# Substitutions in a minibinder against tRNA dimethylallyltransferase

The target was tRNA dimethylallyltransferase from *Aromatoleum aromaticum*, a tRNA-modifying enzyme.

Target sequence: MQPSALLLLGPTASGKTASALALARVLPIEIVSVDSALVYRDMDIGTAKPTAAERAACPHHLVDIVSPEESYSAAHFRRDALRLIGEIHARGRIPLLAGGTMLYFKALRDGLSDLPAADADLRADIDAAAARLGWPALHAQLAQIDPDAAARLDSADAQRIQRALEIVRLTGRPLAESYARREAAALPFRMLPIALVPSDRAVLHARIEQRFDQMLAAGLIDELRALRARYTLDATLPSMRCVGYRQVWEYLDGGDDYDTMRFKGIAATRQLAKRQLTWQRQFRDSWPGLVELDCLRPDLTNAVNTAAARLLTRSRHAAH

The site was largely helical. It combined basic target residues, including R160, R163, R241, K274 and R275, with the hydrophobic side chains of L103, L115 and W279. The binder was a 63-residue miniprotein with three helices.

Starting sequence: MIRDIASAVSAYYREDPDVSIEDLRDFAREELNEAGYPVDGFSEFIVDLILGWALFGFPEPDL

Folding the sequences together gives this model.
Amino acid sequence: MQPSALLLLGPTASGKTASALALARVLPIEIVSVDSALVYRDMDIGTAKPTAAERAACPHHLVDIVSPEESYSAAHFRRDALRLIGEIHARGRIPLLAGGTMLYFKALRDGLSDLPAADADLRADIDAAAARLGWPALHAQLAQIDPDAAARLDSADAQRIQRALEIVRLTGRPLAESYARREAAALPFRMLPIALVPSDRAVLHARIEQRFDQMLAAGLIDELRALRARYTLDATLPSMRCVGYRQVWEYLDGGDDYDTMRFKGIAATRQLAKRQLTWQRQFRDSWPGLVELDCLRPDLTNAVNTAAARLLTRSRHAAH
Amino acid sequence: MIRDIASAVSAYYREDPDVSIEDLRDFAREELNEAGYPVDGFSEFIVDLILGWALFGFPEPDL
Repeated sequence: MQPSALLLLGPTASGKTASALALARVLPIEIVSVDSALVYRDMDIGTAKPTAAERAACPHHLVDIVSPEESYSAAHFRRDALRLIGEIHARGRIPLLAGGTMLYFKALRDGLSDLPAADADLRADIDAAAARLGWPALHAQLAQIDPDAAARLDSADAQRIQRALEIVRLTGRPLAESYARREAAALPFRMLPIALVPSDRAVLHARIEQRFDQMLAAGLIDELRALRARYTLDATLPSMRCVGYRQVWEYLDGGDDYDTMRFKGIAATRQLAKRQLTWQRQFRDSWPGLVELDCLRPDLTNAVNTAAARLLTRSRHAAH
Repeated sequence: MIRDIASAVSAYYREDPDVSIEDLRDFAREELNEAGYPVDGFSEFIVDLILGWALFGFPEPDL
């Protein structure tokens, strides 16, 4: 009998947290956060970090695990999530993977792929050969080592020919193999995905605006001031590129006035939601058994509880 | 990973063909940042690959 993990996917402002906590009241849940921003210590307001009371109600994993001065990758997430899922199962409890970082869900399900690091010497060699021979000649070279890639590229498309040659020469493999998943092994558990989607994106957009204003009122600007005083940070760190923090950083540096910062923060959050929903449409089309629920329904937490119970029951029957 | 991001960028563009190239690049950058790729010259090389694959005729990633 293979154990199960519940997944709760949703865009920002979709009610994921309330739904996850409602599940924890009726099932022996431990939450594994699937959120690339919640990993950072002391970034609380702008990430909508679970409150102390919410964390006391249910174990939350992958929250506050790294300094804002560090990075956290999809590879780190996959390793940590697999370990945590096993540990939660060993406790006789149900892991709930809840969040909005859709790439992390993809990496958990399908594994990771690699691209080679850039090689400045190889790039320079390719550029020099192109200057001497022309890009059509380099396209012909590509055709000898990766005919499928060459057939898809115009023989004078310098930029795409250069990139294809760099990858094929660095890996020693056709470009199509660089698309392949690196880890295809079966997982030791079943994934039971529930996705929250808005029936009306304008309503989600209004929730986003209201939530950003609440973050400002709660002290998001002062939070970033405190982070900058406590840590050695710059605007290029992954933590400082998080929505909200990036816009407040530009404001504190004097580049934008308050109204511009607010506008940009709301716009960036809406773009984040749009990216999340794009991923969810791909999952809807490619993930058998994925259950979609309207996140705008007034009985959302009851609907999530019902969907989870049904998925867990079907998983038990399939195991027989 | 990079293939999955390219597929998402392609889907994003198909859903909104009026989206600017700058917005598509930002999509790729933010997804790379979440994946753990630092924002540097190598990240911009990878962004170029993603957009080339999504928009200009590279093989489409498997989904």

All structures and binding outcomes were computed from models of the interface, not measured. Each step was made on, and compared with, the best design so far, called the working design.

## The surface around target R275 and W279

Step 1 combined E31→M in binder helix 2 with A54→D in helix 3. E31 had formed a salt bridge with target R275 and had both packed against and hydrogen-bonded to W279, while A54 had no stable contact. Predicted affinity rose sharply, and both substitutions were carried forward. M31 lay against W279, and D54 made no stable contact at this stage. Binder Y12 and D23 gained contacts with target R275, while binder E30 lost its salt bridges to R241 and R246. Methionine may suit the tryptophan ring better than a carboxylate does, although its effect was not isolated.

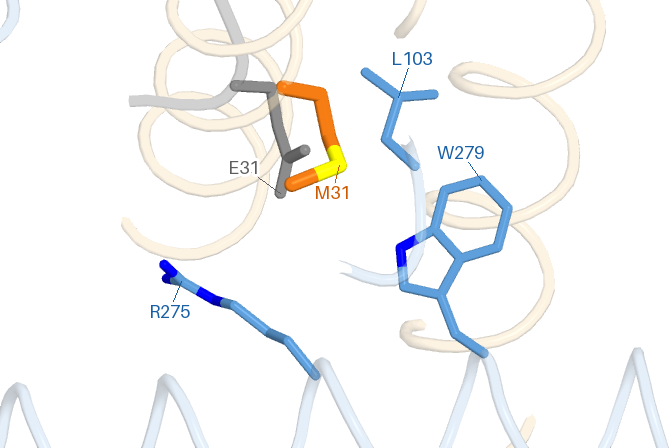
Binder E31→M with target L103, R275 and W279, showing the old side chain in gray, the new one in orange and target residues in blue. Here and below, any dashes link polar atoms that lie close in one sampled model; the discussion ignores those that don't recur across predictions.

Step 2 paired Y12→E in helix 1 with G57→D in the loop after helix 3. Y12 had rested against target K274, R275 and T278, whereas G57 only grazed R152. The pair ranked far worse and was discarded. E12 formed a salt bridge with K274 and a hydrogen bond with T278 but did not reach R275, which also lost its salt bridge to binder D23. Reduced contact with R275 may have outweighed the new polar bonds, though D57 could also have contributed.

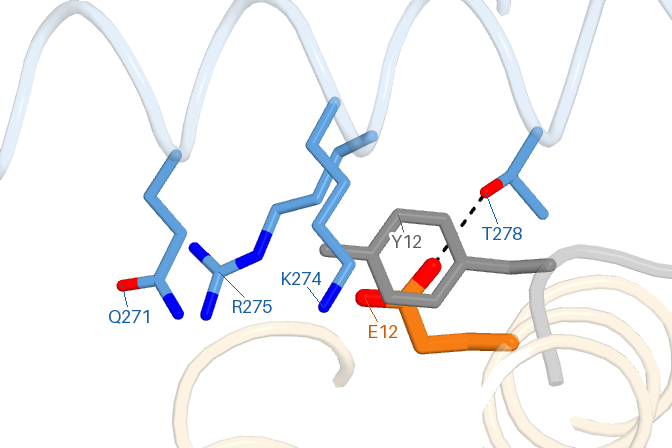
Binder Y12→E with target Q271, K274, R275 and T278.

Step 3, E30→V, replaced a helix 2 glutamate that formed a salt bridge with target R275. Predicted binding was greatly reduced, so E30 stayed. Valine made only marginal contact with the arginine, and the bridge from binder D23 to R275 disappeared too. A short, uncharged side chain probably could not replace the acidic partner of this arginine.

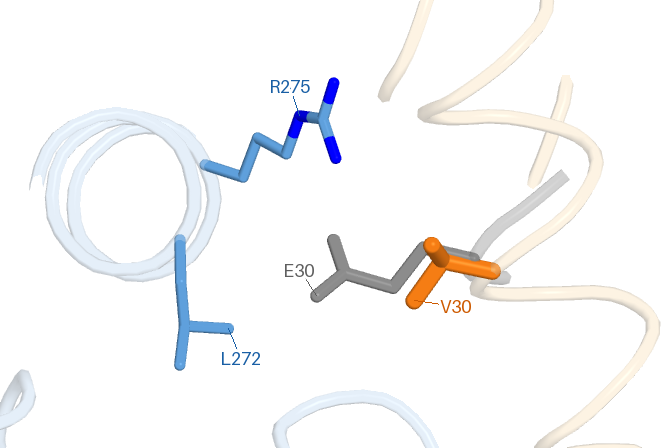
Binder E30→V with target L272 and R275.

## Contacts from helix 2 and its adjoining loop

In step 4, Y37→N altered a binder loop residue that leaned on target L115. Predicted affinity was much lower, and tyrosine was retained. N37 scarcely reached L115, and packing was also lost elsewhere, including that of binder F58 on target L175. The aromatic ring likely covered the leucine in a way that a small amide could not.

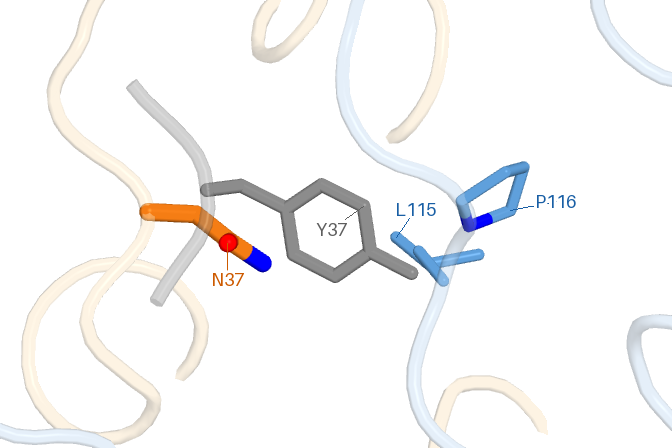
Binder Y37→N with target L115 and P116.

Step 5, F27→Y, added a hydroxyl to a helix 2 ring that lay against target R275. The substitution was computed to be unfavorable and was not kept. Y27 preserved that packing and hydrogen-bonded to target W279, but the binder shifted and its F58 left target L175 and Y179. Accommodating the hydroxyl may have cost more than the new bond returned.

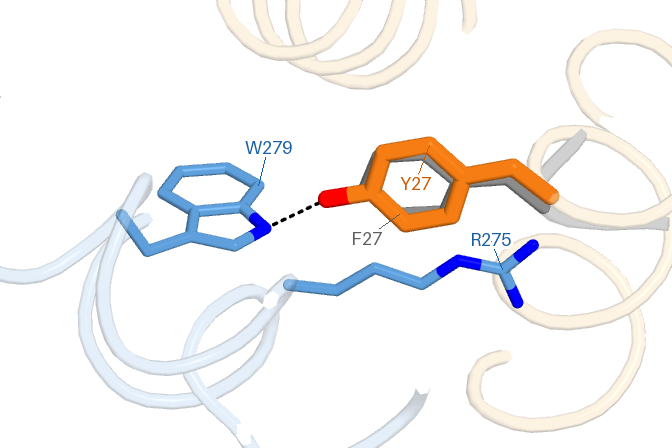
Binder F27→Y with target R275 and W279.

Step 6 introduced A35→F in helix 2 together with G57→N. A35 had lightly touched target S73, A74 and L103, as G57 had R152. The variant ranked far worse and was dropped. Its position on the target could not be modeled with confidence, so no new contacts could be assigned. Phenylalanine may have been too bulky for the space, but the substitutions were not tested separately.

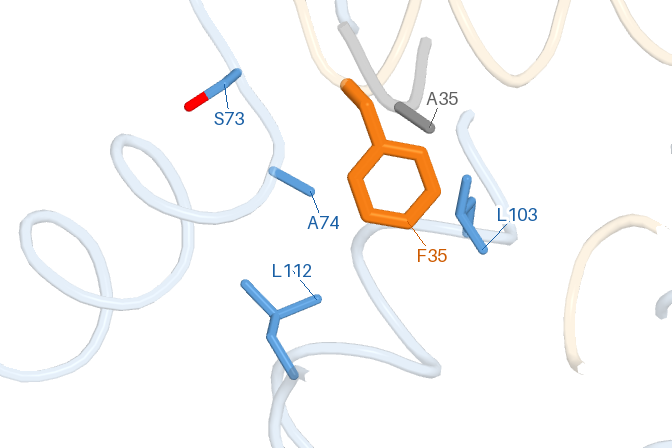
Binder A35→F with target S73, A74, L103 and L112.

## The regions near target Q282 and R152

Step 7 combined A11→G in helix 1 with F56→Q in helix 3. A11 had packed against target Q282, while F56 lay on R160 and made a backbone hydrogen bond to R152. Predicted affinity fell, and neither substitution was retained. G11 only brushed target T278 and Q282, and Q56 had no persistent contact. Lost packing at either position could account for this, as could the low helix propensity of glycine.

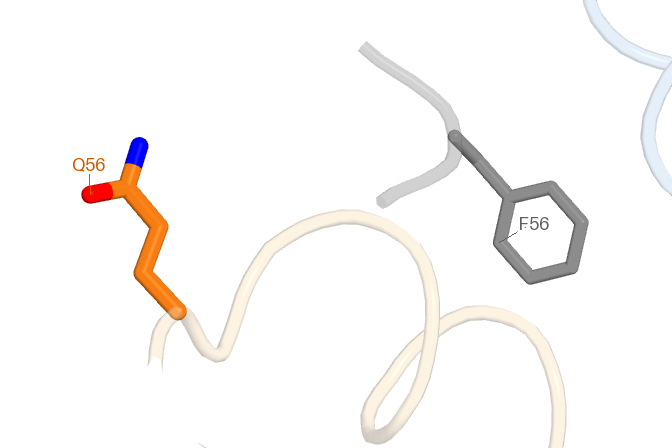
Binder F56→Q, with the old binder superimposed on the new pose and no target residue near enough to draw.

Step 8 made the single substitution G57→A at the loop position that skimmed target R152. Predicted binding was essentially unchanged, and the working design kept glycine. A57 had no stable contact, and binder F58 lost its packing on target L175 and Y179, which suggested that those F58 contacts mattered little.

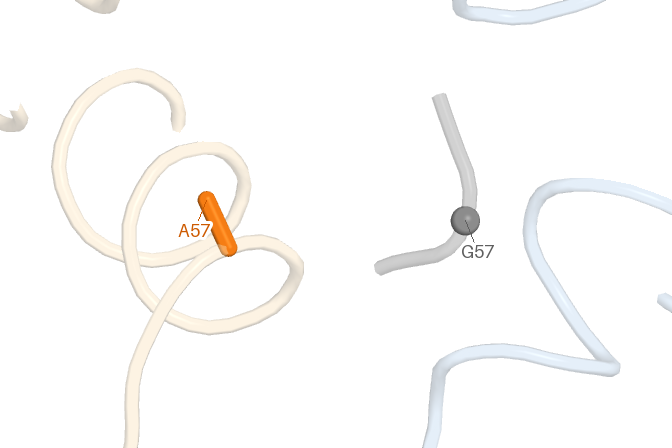
Binder G57→A, with the old binder overlaid on the new pose and no target residue within drawing range.

## Target R241, W279 and the patch around L103

In step 9, N33→D changed a helix 2 residue that touched target P238 and R241 and hydrogen-bonded to the P238 backbone. Predicted binding was improved, and D33 entered the working design. The binder shifted, and a salt bridge to R241 replaced the earlier contacts. Because aspartate and asparagine are similar in size, the added charge was the likely cause, even though binder R29 now sat near the similarly charged R241.

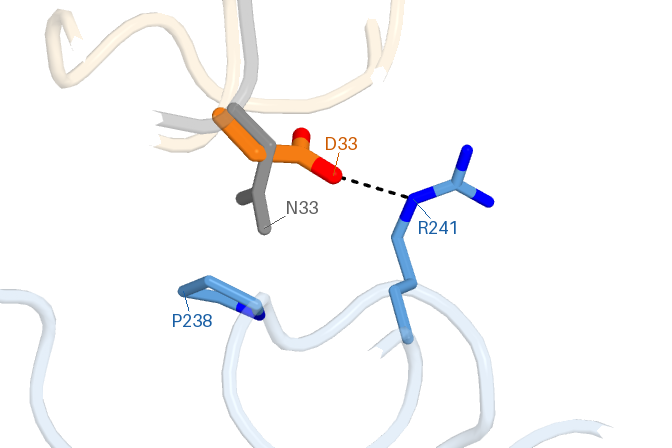
Binder N33→D with target P238 and R241.

Step 10, A8→S, replaced a helix 1 alanine that sat against target W279. Predicted affinity fell steeply, so alanine remained. S8 still packed on W279 and added hydrogen bonds to it and to target Q282. These contacts did not explain the loss.

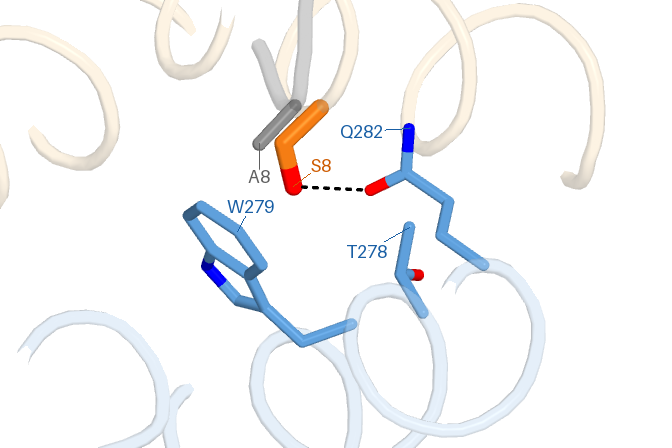
Binder A8→S with target T278, W279 and Q282.

Step 11 joined E34→L in helix 2 with I50→S in helix 3. E34 had touched target T101 and shared a backbone hydrogen bond with A74, while I50 had no lasting contact. Predicted affinity was higher, and both substitutions were carried forward. In a shifted pose, L34 kept the earlier contacts and also packed against target L103 and Y104, while S50 hydrogen-bonded to target R160. Leucine plausibly suited the hydrophobic patch and serine the polar arginine, but the gain could not be assigned to either alone.

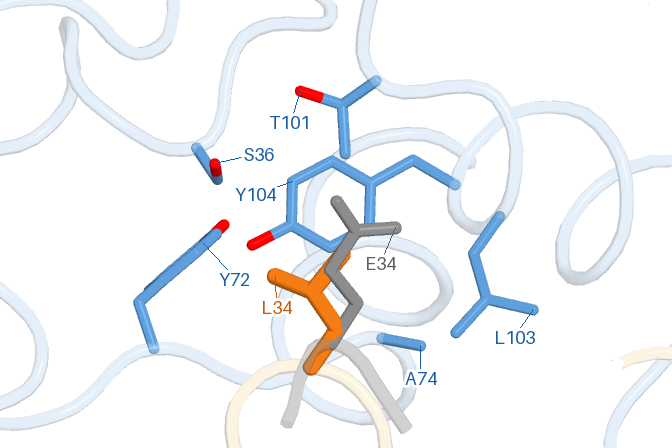
Binder E34→L with target S36, Y72, A74, T101, L103 and Y104.

## Helix 1 along target K274 to Q282

Step 12 combined A8→T with D16→Y in the loop after helix 1. A8 had contacted target W279, and D16 had packed against K274 and formed a salt bridge with it. The variant ranked about the same and was not adopted. T8 touched target W279 and Q282, while Y16 lay against K274 and R201 and hydrogen-bonded to the latter. These additions may have offset the lost salt bridge.

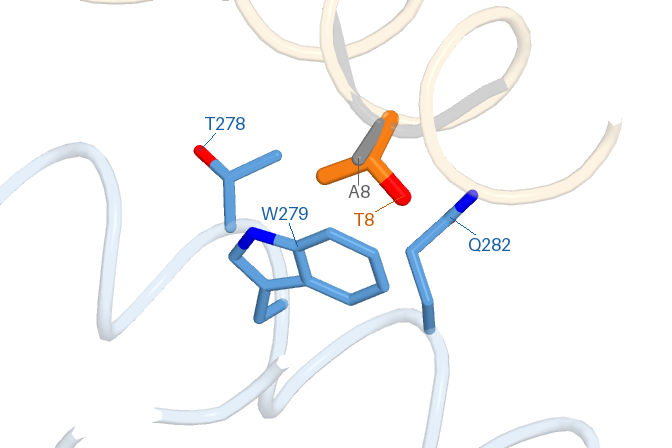
Binder A8→T with target T278, W279 and Q282.

Step 13 applied A8→N to the same alanine beside target W279. The substitution was computed to be roughly neutral, and A8 stayed. N8 maintained the W279 packing, although binder F27 lost its own contact with that ring. Polarity or size alone therefore seemed unlikely to explain the serine result, which had been obtained in an earlier working design.

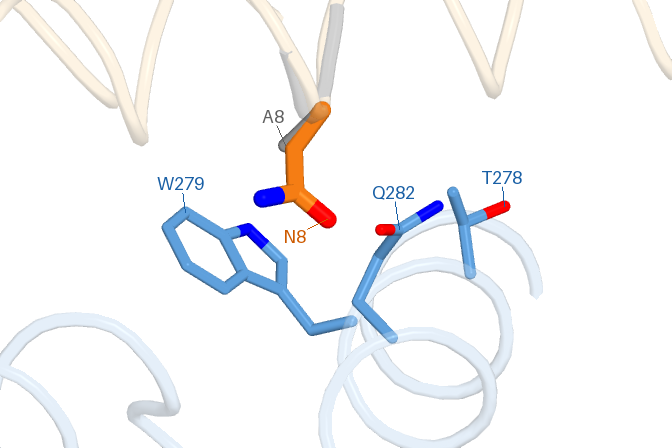
Binder A8→N with target T278, W279 and Q282.

In step 14, Y12→R replaced the tyrosine lying across target K274, R275 and T278. Predicted affinity changed little, and Y12 was kept. R12 packed against K274 and R275 and hydrogen-bonded to target Q271, despite bringing positive charge near K274. Taken with step 2, this suggested that reaching R275 mattered more here than complementing the charge of K274.

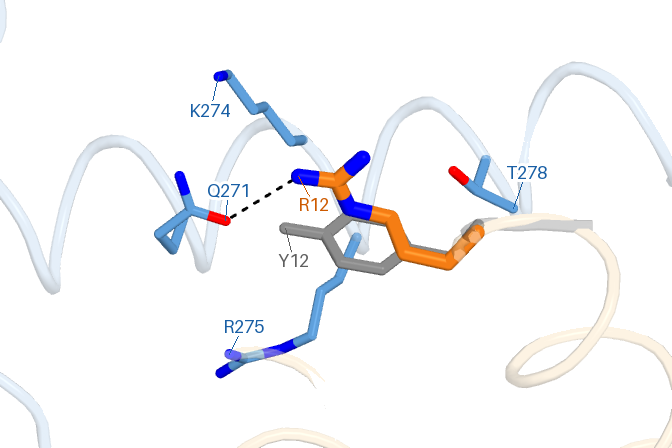
Binder Y12→R with target Q271, K274, R275 and T278.

## The complete interface

The best design came from step 11. It carried E31→M, N33→D, E34→L, I50→S and A54→D, ranked far better than the start and had a confidently predicted interface.

Final sequence: MIRDIASAVSAYYREDPDVSIEDLRDFAREMLDLAGYPVDGFSEFIVDLSLGWDLFGFPEPDL

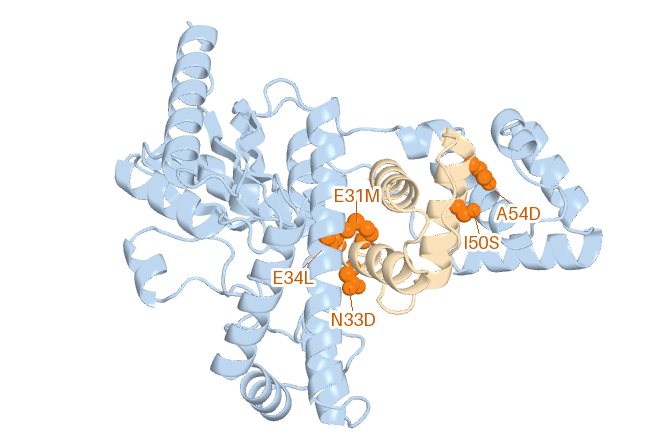
The final complex, with the target in pale blue, the binder in pale orange and side chains that differ from the start as orange spheres.

The predictions favored a helix 2 that met arginines with acids and nonpolar surfaces with hydrophobic side chains. Binder E30 and D33 paired with target R275 and R241, and binder F27 packed on R275 and W279. Binder M31 lay on W279 and L34 on L103 and Y104, though each had arrived with a second substitution. Elsewhere, the predictions favored keeping Y37 and were consistent with a long side chain at position 12. Binder S50 and D54 gave target R160 polar partners in the final model, but their separate contributions were unknown.

The predictions disfavored valine at binder position 30, asparagine at 37, tyrosine at 27 and serine at 8, as well as the pairs Y12→E with G57→D, A35→F with G57→N, and A11→G with F56→Q. Additional hydrogen bonds to target W279 did not bring higher predicted affinity.